Binder design against a Corynebacterium RelE family toxin

The target was a type II toxin-antitoxin system RelE family toxin from Corynebacterium.

Target sequence: MNLRPSVAWQIEFSPRARKAVRRLDKQVQRRLFQVLGDLSRLNDPRVRGKALVGGMSGLWRWRVGDYRVIAEIQDDTVTVLVVDVGHRGEIYR

Starting binder sequence: MPVSEEEVREVYREALRRVAEKIIEKHGPNADKKLPRIDFAILYHDLMEKALRDVIREKFPGNRRKARRALLDVKEELDRMAPEELEELLSQ

Predicted structure:
Amino acid sequence: MNLRPSVAWQIEFSPRARKAVRRLDKQVQRRLFQVLGDLSRLNDPRVRGKALVGGMSGLWRWRVGDYRVIAEIQDDTVTVLVVDVGHRGEIYR
Amino acid sequence: MPVSEEEVREVYREALRRVAEKIIEKHGPNADKKLPRIDFAILYHDLMEKALRDVIREKFPGNRRKARRALLDVKEELDRMAPEELEELLSQ
Repeated sequence: MNLRPSVAWQIEFSPRARKAVRRLDKQVQRRLFQVLGDLSRLNDPRVRGKALVGGMSGLWRWRVGDYRVIAEIQDDTVTVLVVDVGHRGEIYR
Repeated sequence: MPVSEEEVREVYREALRRVAEKIIEKHGPNADKKLPRIDFAILYHDLMEKALRDVIREKFPGNRRKARRALLDVKEELDRMAPEELEELLSQ
């Protein structure tokens, strides 16, 4: 029996990420928010993602179908700050 | 016919070169030490995404379908590569 409640991560979006999300089809938006909601209930969202390397170090990536979510994980405020959402096949952006 | 692993590495190296050049033009040679870590990472990510698209479009001028396929292939392979493999490319 677990006597302590799970910590819920806050999901926030940068202004740029908000624009990217608004351009998505409604069905894709719902899927994205379902995945982010699931992520917010983990003790550590890193377990479902991959750390970026090199000059992108400090950022994390998750996959949602053909879309990639890029975020900073802020442990001190228990927040996942989404900085980009993009389709991996978008060649003219 | 998928893009080979060698071609993916070539595309990635050229993209890295362009990103380094652009950062030096905008912020000088020590931008990674001058900007807050996360701000630099976001800048780098944006430049890297653009550089990958630019390099690929140049390989397939006027051919949106081939360029899109190549980008998908490149990103799939980069996603498969271990961090150690990607870091080796950064050091070249």

All structures and binding effects here are model predictions, and experiments might show something different.

1. H45F/D79E greatly decreased predicted affinity relative to the starting design, which remained the baseline. Binder His45 had touched target Met56 and Ile70 and hydrogen-bonded to Asp84. Binder Asp79 had formed salt bridges with target Arg61 and Arg68 and a backbone hydrogen bond with Lys50. The variant could not be placed reliably. Phenylalanine lacks histidine's hydrogen-bonding atoms and glutamate holds its charge farther out, so either replacement could have been responsible.

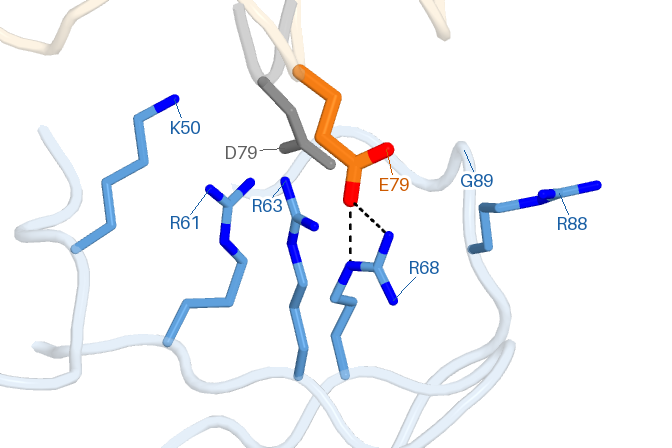
D79E near target Lys50, Arg61 and Arg68, with the old side chain gray, the new one orange and target residues blue. Throughout, dashed lines are the polar contacts of just the one model drawn; the description keeps to bonds found in a majority of the models.

2. R53W gave a much poorer predicted binder. Tryptophan kept the contact with target Ile91 and removed a positive charge close to target Arg93. Despite some new contacts elsewhere, binder Ile56 lost its packing against target Ile91, binder Arg57 its hydrogen bond to that residue's backbone, and binder Ile42 its contact with target Leu59. The bulky ring may have disturbed the fit of helix 2.

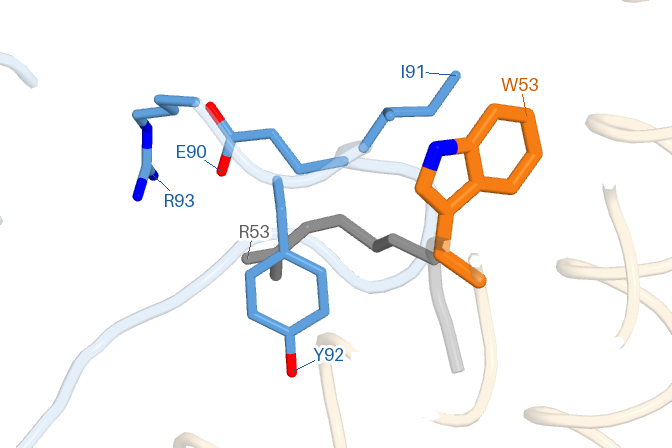
R53W beside target Glu90, Ile91, Tyr92 and Arg93.

3. A41I was predicted to be very harmful. Binder Ala41, in helix 2, had nestled against target Met56 and Leu59, and no dependable complex emerged with isoleucine. Although those neighbours are hydrophobic, the space probably could not hold a larger, branched side chain.

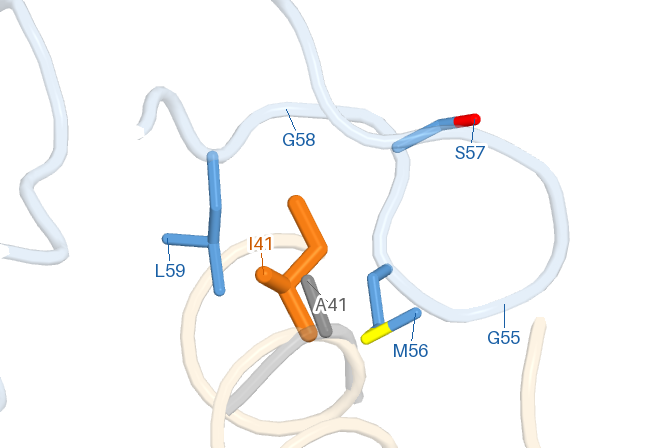
A41I overlaid on the baseline pose, near target Met56 and Leu59.

4. With R37D, the modelled interface deteriorated sharply. Binder Arg37, in helix 2, had hydrogen-bonded to the backbone of target Gly55 and Ser57. The variant's position was uncertain, but aspartate is short and cannot donate hydrogen bonds as arginine does, which likely cost it this hold on the loop.

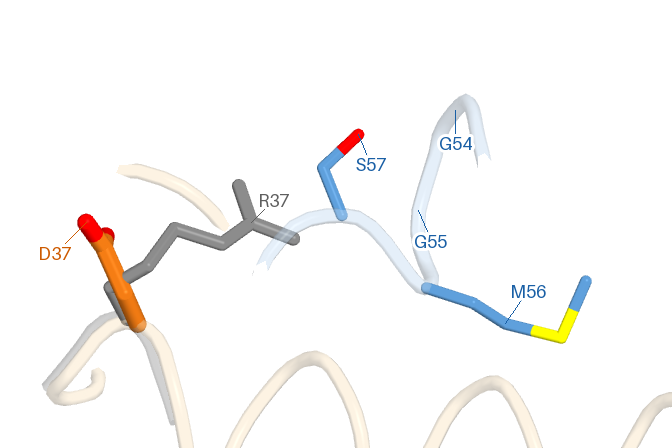
R37D overlaid on the baseline pose, near target Gly55 and Ser57.

5. Predicted affinity fell steeply with L78N/D79S. In binder helix 3, Leu78 had only grazed target Lys50, whereas Asp79 had paired with target Arg61 and Arg68. No reliable binding arrangement was found. Loss of the negative charge was a plausible cause, though its effect could not be separated from that of the asparagine.

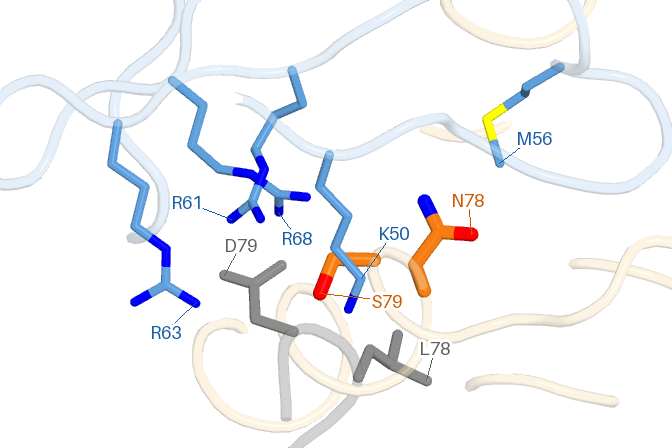
L78N/D79S overlaid on the baseline pose, near target Lys50, Arg61 and Arg68.

6. I38D made a far poorer predicted binder. Binder Ile38, in helix 2, had rested against target Gly58 and Glu72, and the variant had no well-defined placement. Aspartate offers less packing surface and may have been repelled by the glutamate.

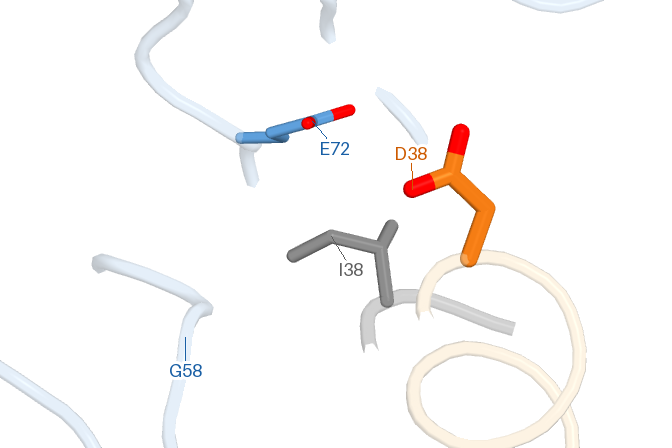
I38D overlaid on the baseline pose, near target Gly58 and Glu72.

7. L72M increased predicted affinity and was carried into the baseline. Like leucine, binder Met72 in helix 3 lay against target Arg88 and Gly89, and it added a backbone hydrogen bond with Arg88. That arginine also gained a salt bridge with binder Glu76 and contact with binder Leu71, while binder Arg68 met target Gly89. The flexible, unbranched methionine may have let the helix settle more closely against this loop.

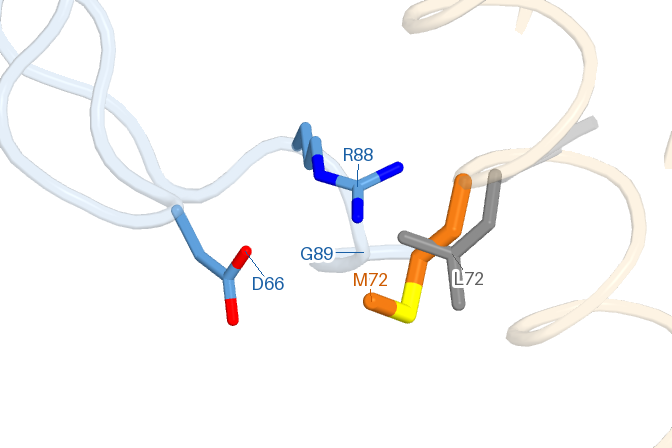
L72M beside target Asp66, Arg88 and Gly89.

8. The modelled interface improved with L71A/L90S, and both replacements joined the baseline. Binder Leu71 had touched the target loop from Arg88 to Ile91, of which alanine retained Gly89 and Ile91. Binder Arg53 newly reached target Glu90, and binder Ala67 reached target Tyr92. In helix 4, Leu90 had just brushed target Gly54, and serine made no lasting contact. A smaller residue at 71 may have eased the loop's fit, but neither replacement was tested alone.

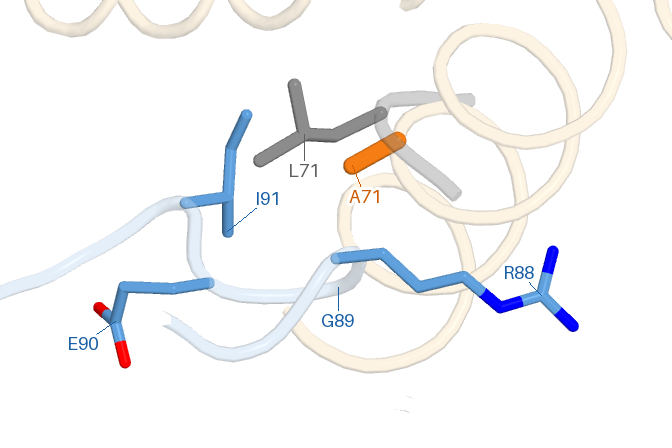
L71A beside target Arg88, Gly89, Glu90 and Ile91.

9. Y44A/M72R was predicted to be strongly harmful. Binder Tyr44 had covered target Gly55 and Met56, and binder Met72 had lain along target Arg88 and Gly89. The new complex was too uncertain to interpret. Removing the aromatic surface, placing a positive charge beside target Arg88, or both could explain the result.

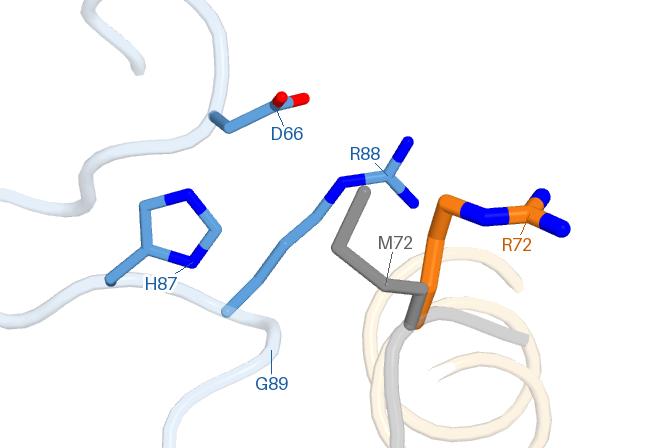
M72R overlaid on the baseline pose, near target Arg88 and Gly89.

10. P83I caused a large decrease in predicted affinity. Binder Pro83, in helix 4, had made only glancing contact with target Lys50 and Val53, yet the variant could not be positioned reliably. The contacts did not explain this. Proline's rigid backbone may have helped set the direction of the helix.

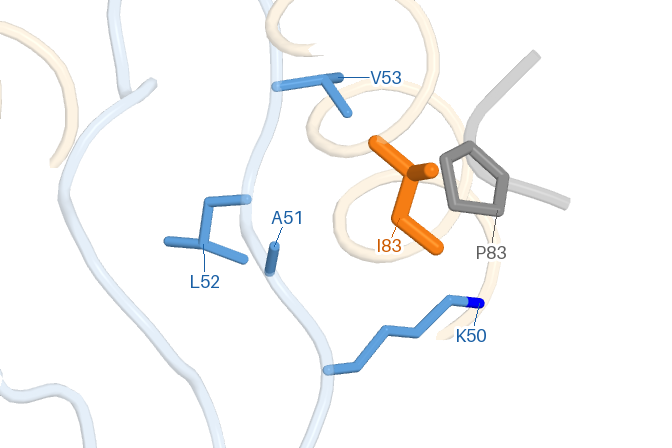
P83I overlaid on the baseline pose, near target Lys50 and Val53.

11. M72R/P83E yielded a much poorer predicted binder. It gave up both the methionine against target Arg88 and Gly89 and the proline near target Lys50 and Val53, and no convincing complex was obtained. Charge repulsion at binder position 72 or a looser backbone at 83 would fit trials 9 and 10, but their shares remained unknown.

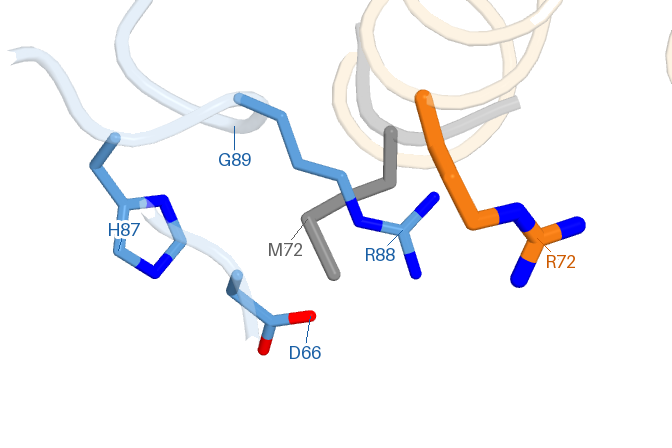
M72R overlaid on the baseline pose, near target Asp66, His87, Arg88 and Gly89.

12. With I42F/D46G, the modelled interface deteriorated severely. Binder Ile42 had touched target Leu59 and Val83, whereas phenylalanine met target Arg16, Val83 and Asp84. Glycine removed the salt bridge from binder Asp46 to target Arg16. The binder shifted: its Arg37 and Ile38 found new partners, and its Ala41 left target Leu59. The larger ring, the lost charge and glycine's tendency to weaken helices could each have contributed.

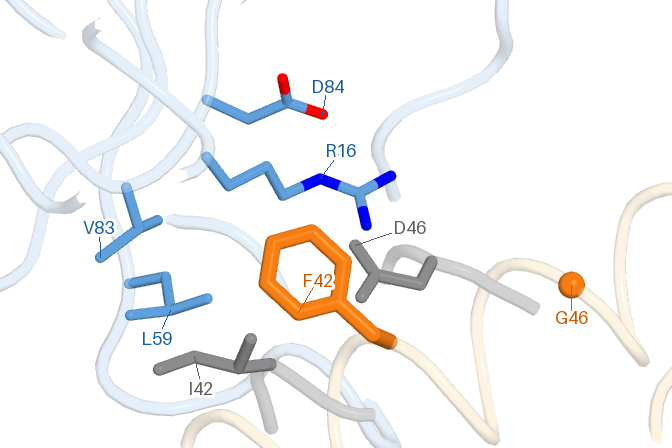
I42F/D46G beside target Arg16, Leu59, Val83 and Asp84.

13. R68K/L78R greatly lowered predicted affinity. At binder position 68, lysine skimmed target Gly89 and Ile91 much as arginine had. Binder Arg78 pressed against target Met56, where leucine had only grazed target Lys50. Binder Met81 lost its backbone hydrogen bond with that lysine, and binder Arg53 and Ala67 parted from target Glu90 and Ile91, respectively.

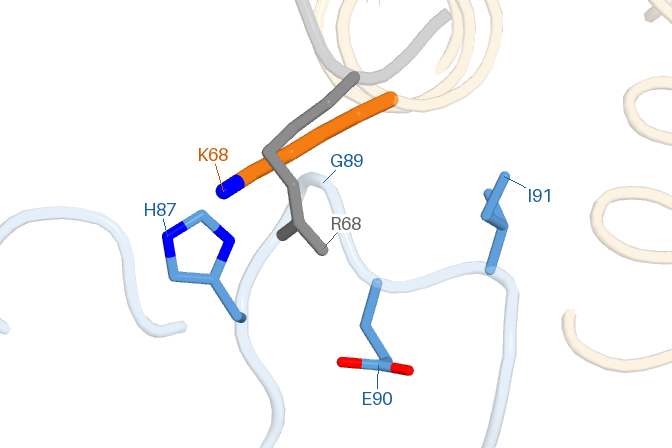
R68K beside target His87, Gly89, Glu90 and Ile91.

14. R68K alone was predicted to be harmless, leaving the design about level with the baseline, and was not kept. The lysine rested against target Gly89, where arginine had made only light contact. This pointed to L78R, alone or in combination, as the source of harm in trial 13, perhaps through crowding near target Met56.

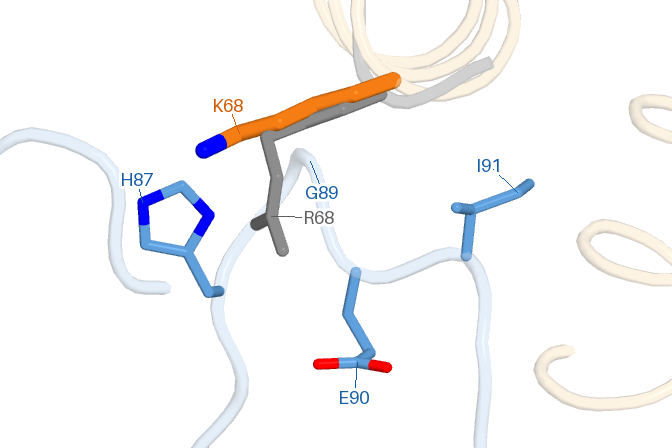
R68K near target Gly89, Glu90 and Ile91.

15. Predicted affinity decreased with R53H. Histidine kept contact with target Ile91 and hydrogen-bonded to the backbone of Tyr92, but no longer reached Glu90. Binder Ile56 lost target Ile91, while binder Arg57 lost its hydrogen bond to that residue and its contact with target Tyr92. As in trial 2, arginine's apparent support of its neighbours seemed to outweigh any repulsion from target Arg93.

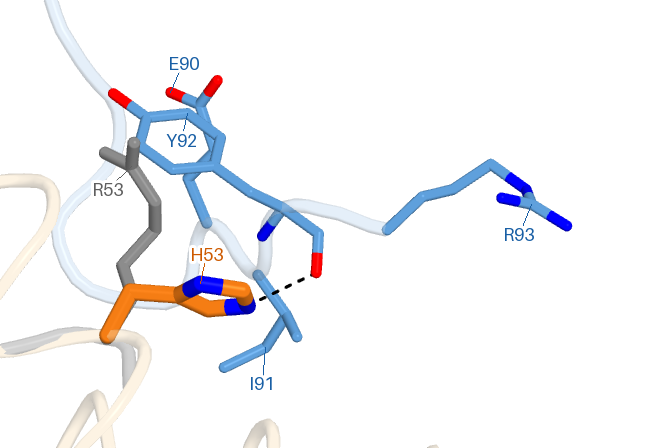
R53H beside target Glu90, Ile91, Tyr92 and Arg93.

16. A41T was predicted to be highly harmful. With threonine replacing the alanine against target Met56 and Leu59, the binder had no dependable placement. Threonine is smaller and more polar than the isoleucine of trial 3, but both branch next to the backbone, suggesting a lack of room or strain on the helix.

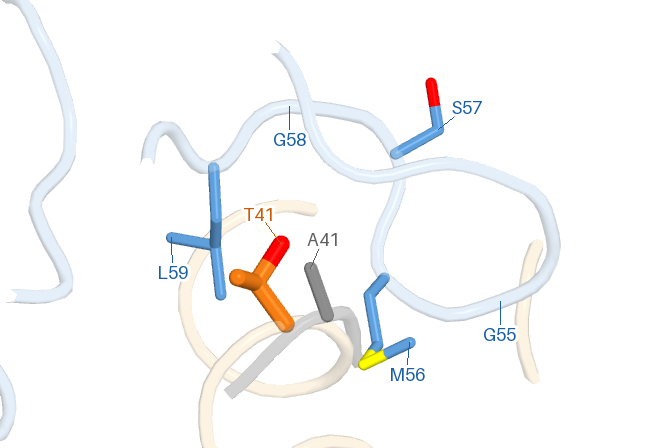
A41T overlaid on the baseline pose, near target Met56 and Leu59.

17. R68Y left predicted affinity essentially unchanged, and the baseline stood. Binder Tyr68 lay against target His87 and Gly89, replacing arginine's faint contacts with the same loop. As with lysine, the extra packing brought no clear benefit, suggesting a tolerant position at the edge of the interface.

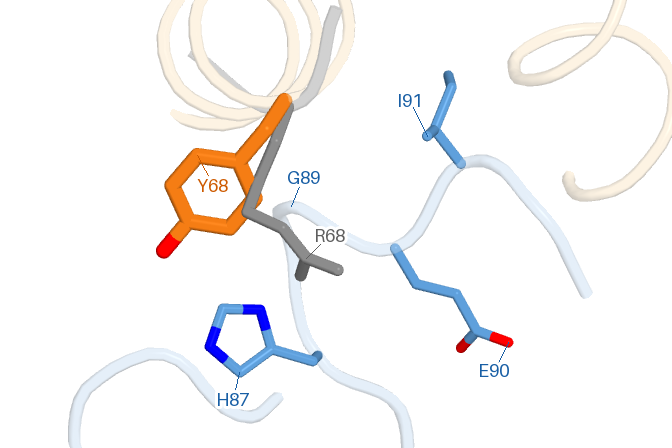
R68Y beside target His87, Gly89, Glu90 and Ile91.

18. R64N/D79T produced a far poorer predicted binder. Binder Arg64, in helix 3, had leaned on target Tyr92, and binder Asp79 had paired with target Arg61 and Arg68. The variant's placement was unresolved. Asparagine may have been too short, and threonine cannot form salt bridges. Every replacement of Asp79 fared badly, though always alongside another change.

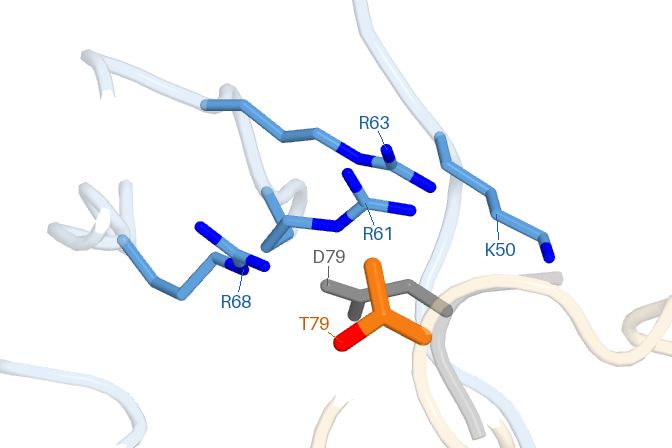
D79T overlaid on the baseline pose, near target Lys50, Arg61 and Arg68.

The best design overall carried L72M from trial 7 and L71A/L90S from trial 8, and was a better predicted binder than the start, with a confidently modelled interface.

Final binder sequence: MPVSEEEVREVYREALRRVAEKIIEKHGPNADKKLPRIDFAILYHDLMEKALRDVIREKFPGNRRKARRAAMDVKEELDRMAPEELEELSSQ

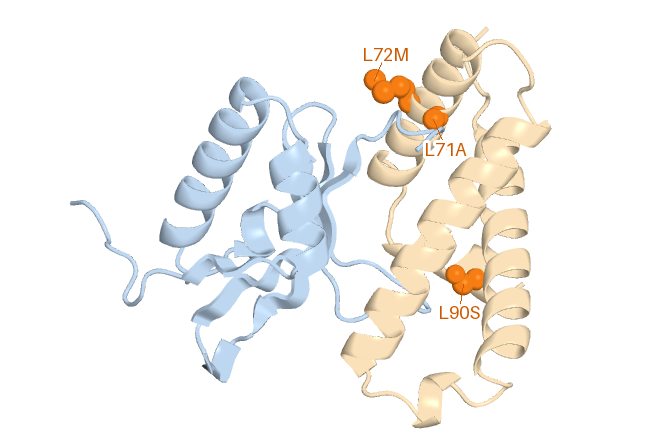
The whole final complex, with the target pale blue, the binder pale orange and side chains that differ from the start as orange spheres.

The predictions favor a binder whose helix 2 fits closely against the target loop from Gly55 to Leu59. That calls for a long hydrogen-bond donor at binder position 37, a hydrophobic residue at 38 and a small alanine at 41. Farther along, binder Arg53 is preferred to histidine or tryptophan and seems to help Ile56 and Arg57 hold target Ile91. Evidence from paired replacements, which is less direct, supports keeping binder Ile42 and Tyr44 for packing, His45 for its hydrogen bond to target Asp84, and Asp46 and Asp79 opposite the target's arginines.

Against the target loop from Arg88 to Tyr92, the predictions favor methionine at binder position 72 and alanine at 71, the latter tested only with serine at 90. Binder position 68 accepts arginine, lysine or tyrosine, while Pro83 appears worth keeping despite its light contact. The predictions argue against branched residues at binder position 41, aspartate at 37 or 38, and probably arginine at 78 and, less certainly, at 72.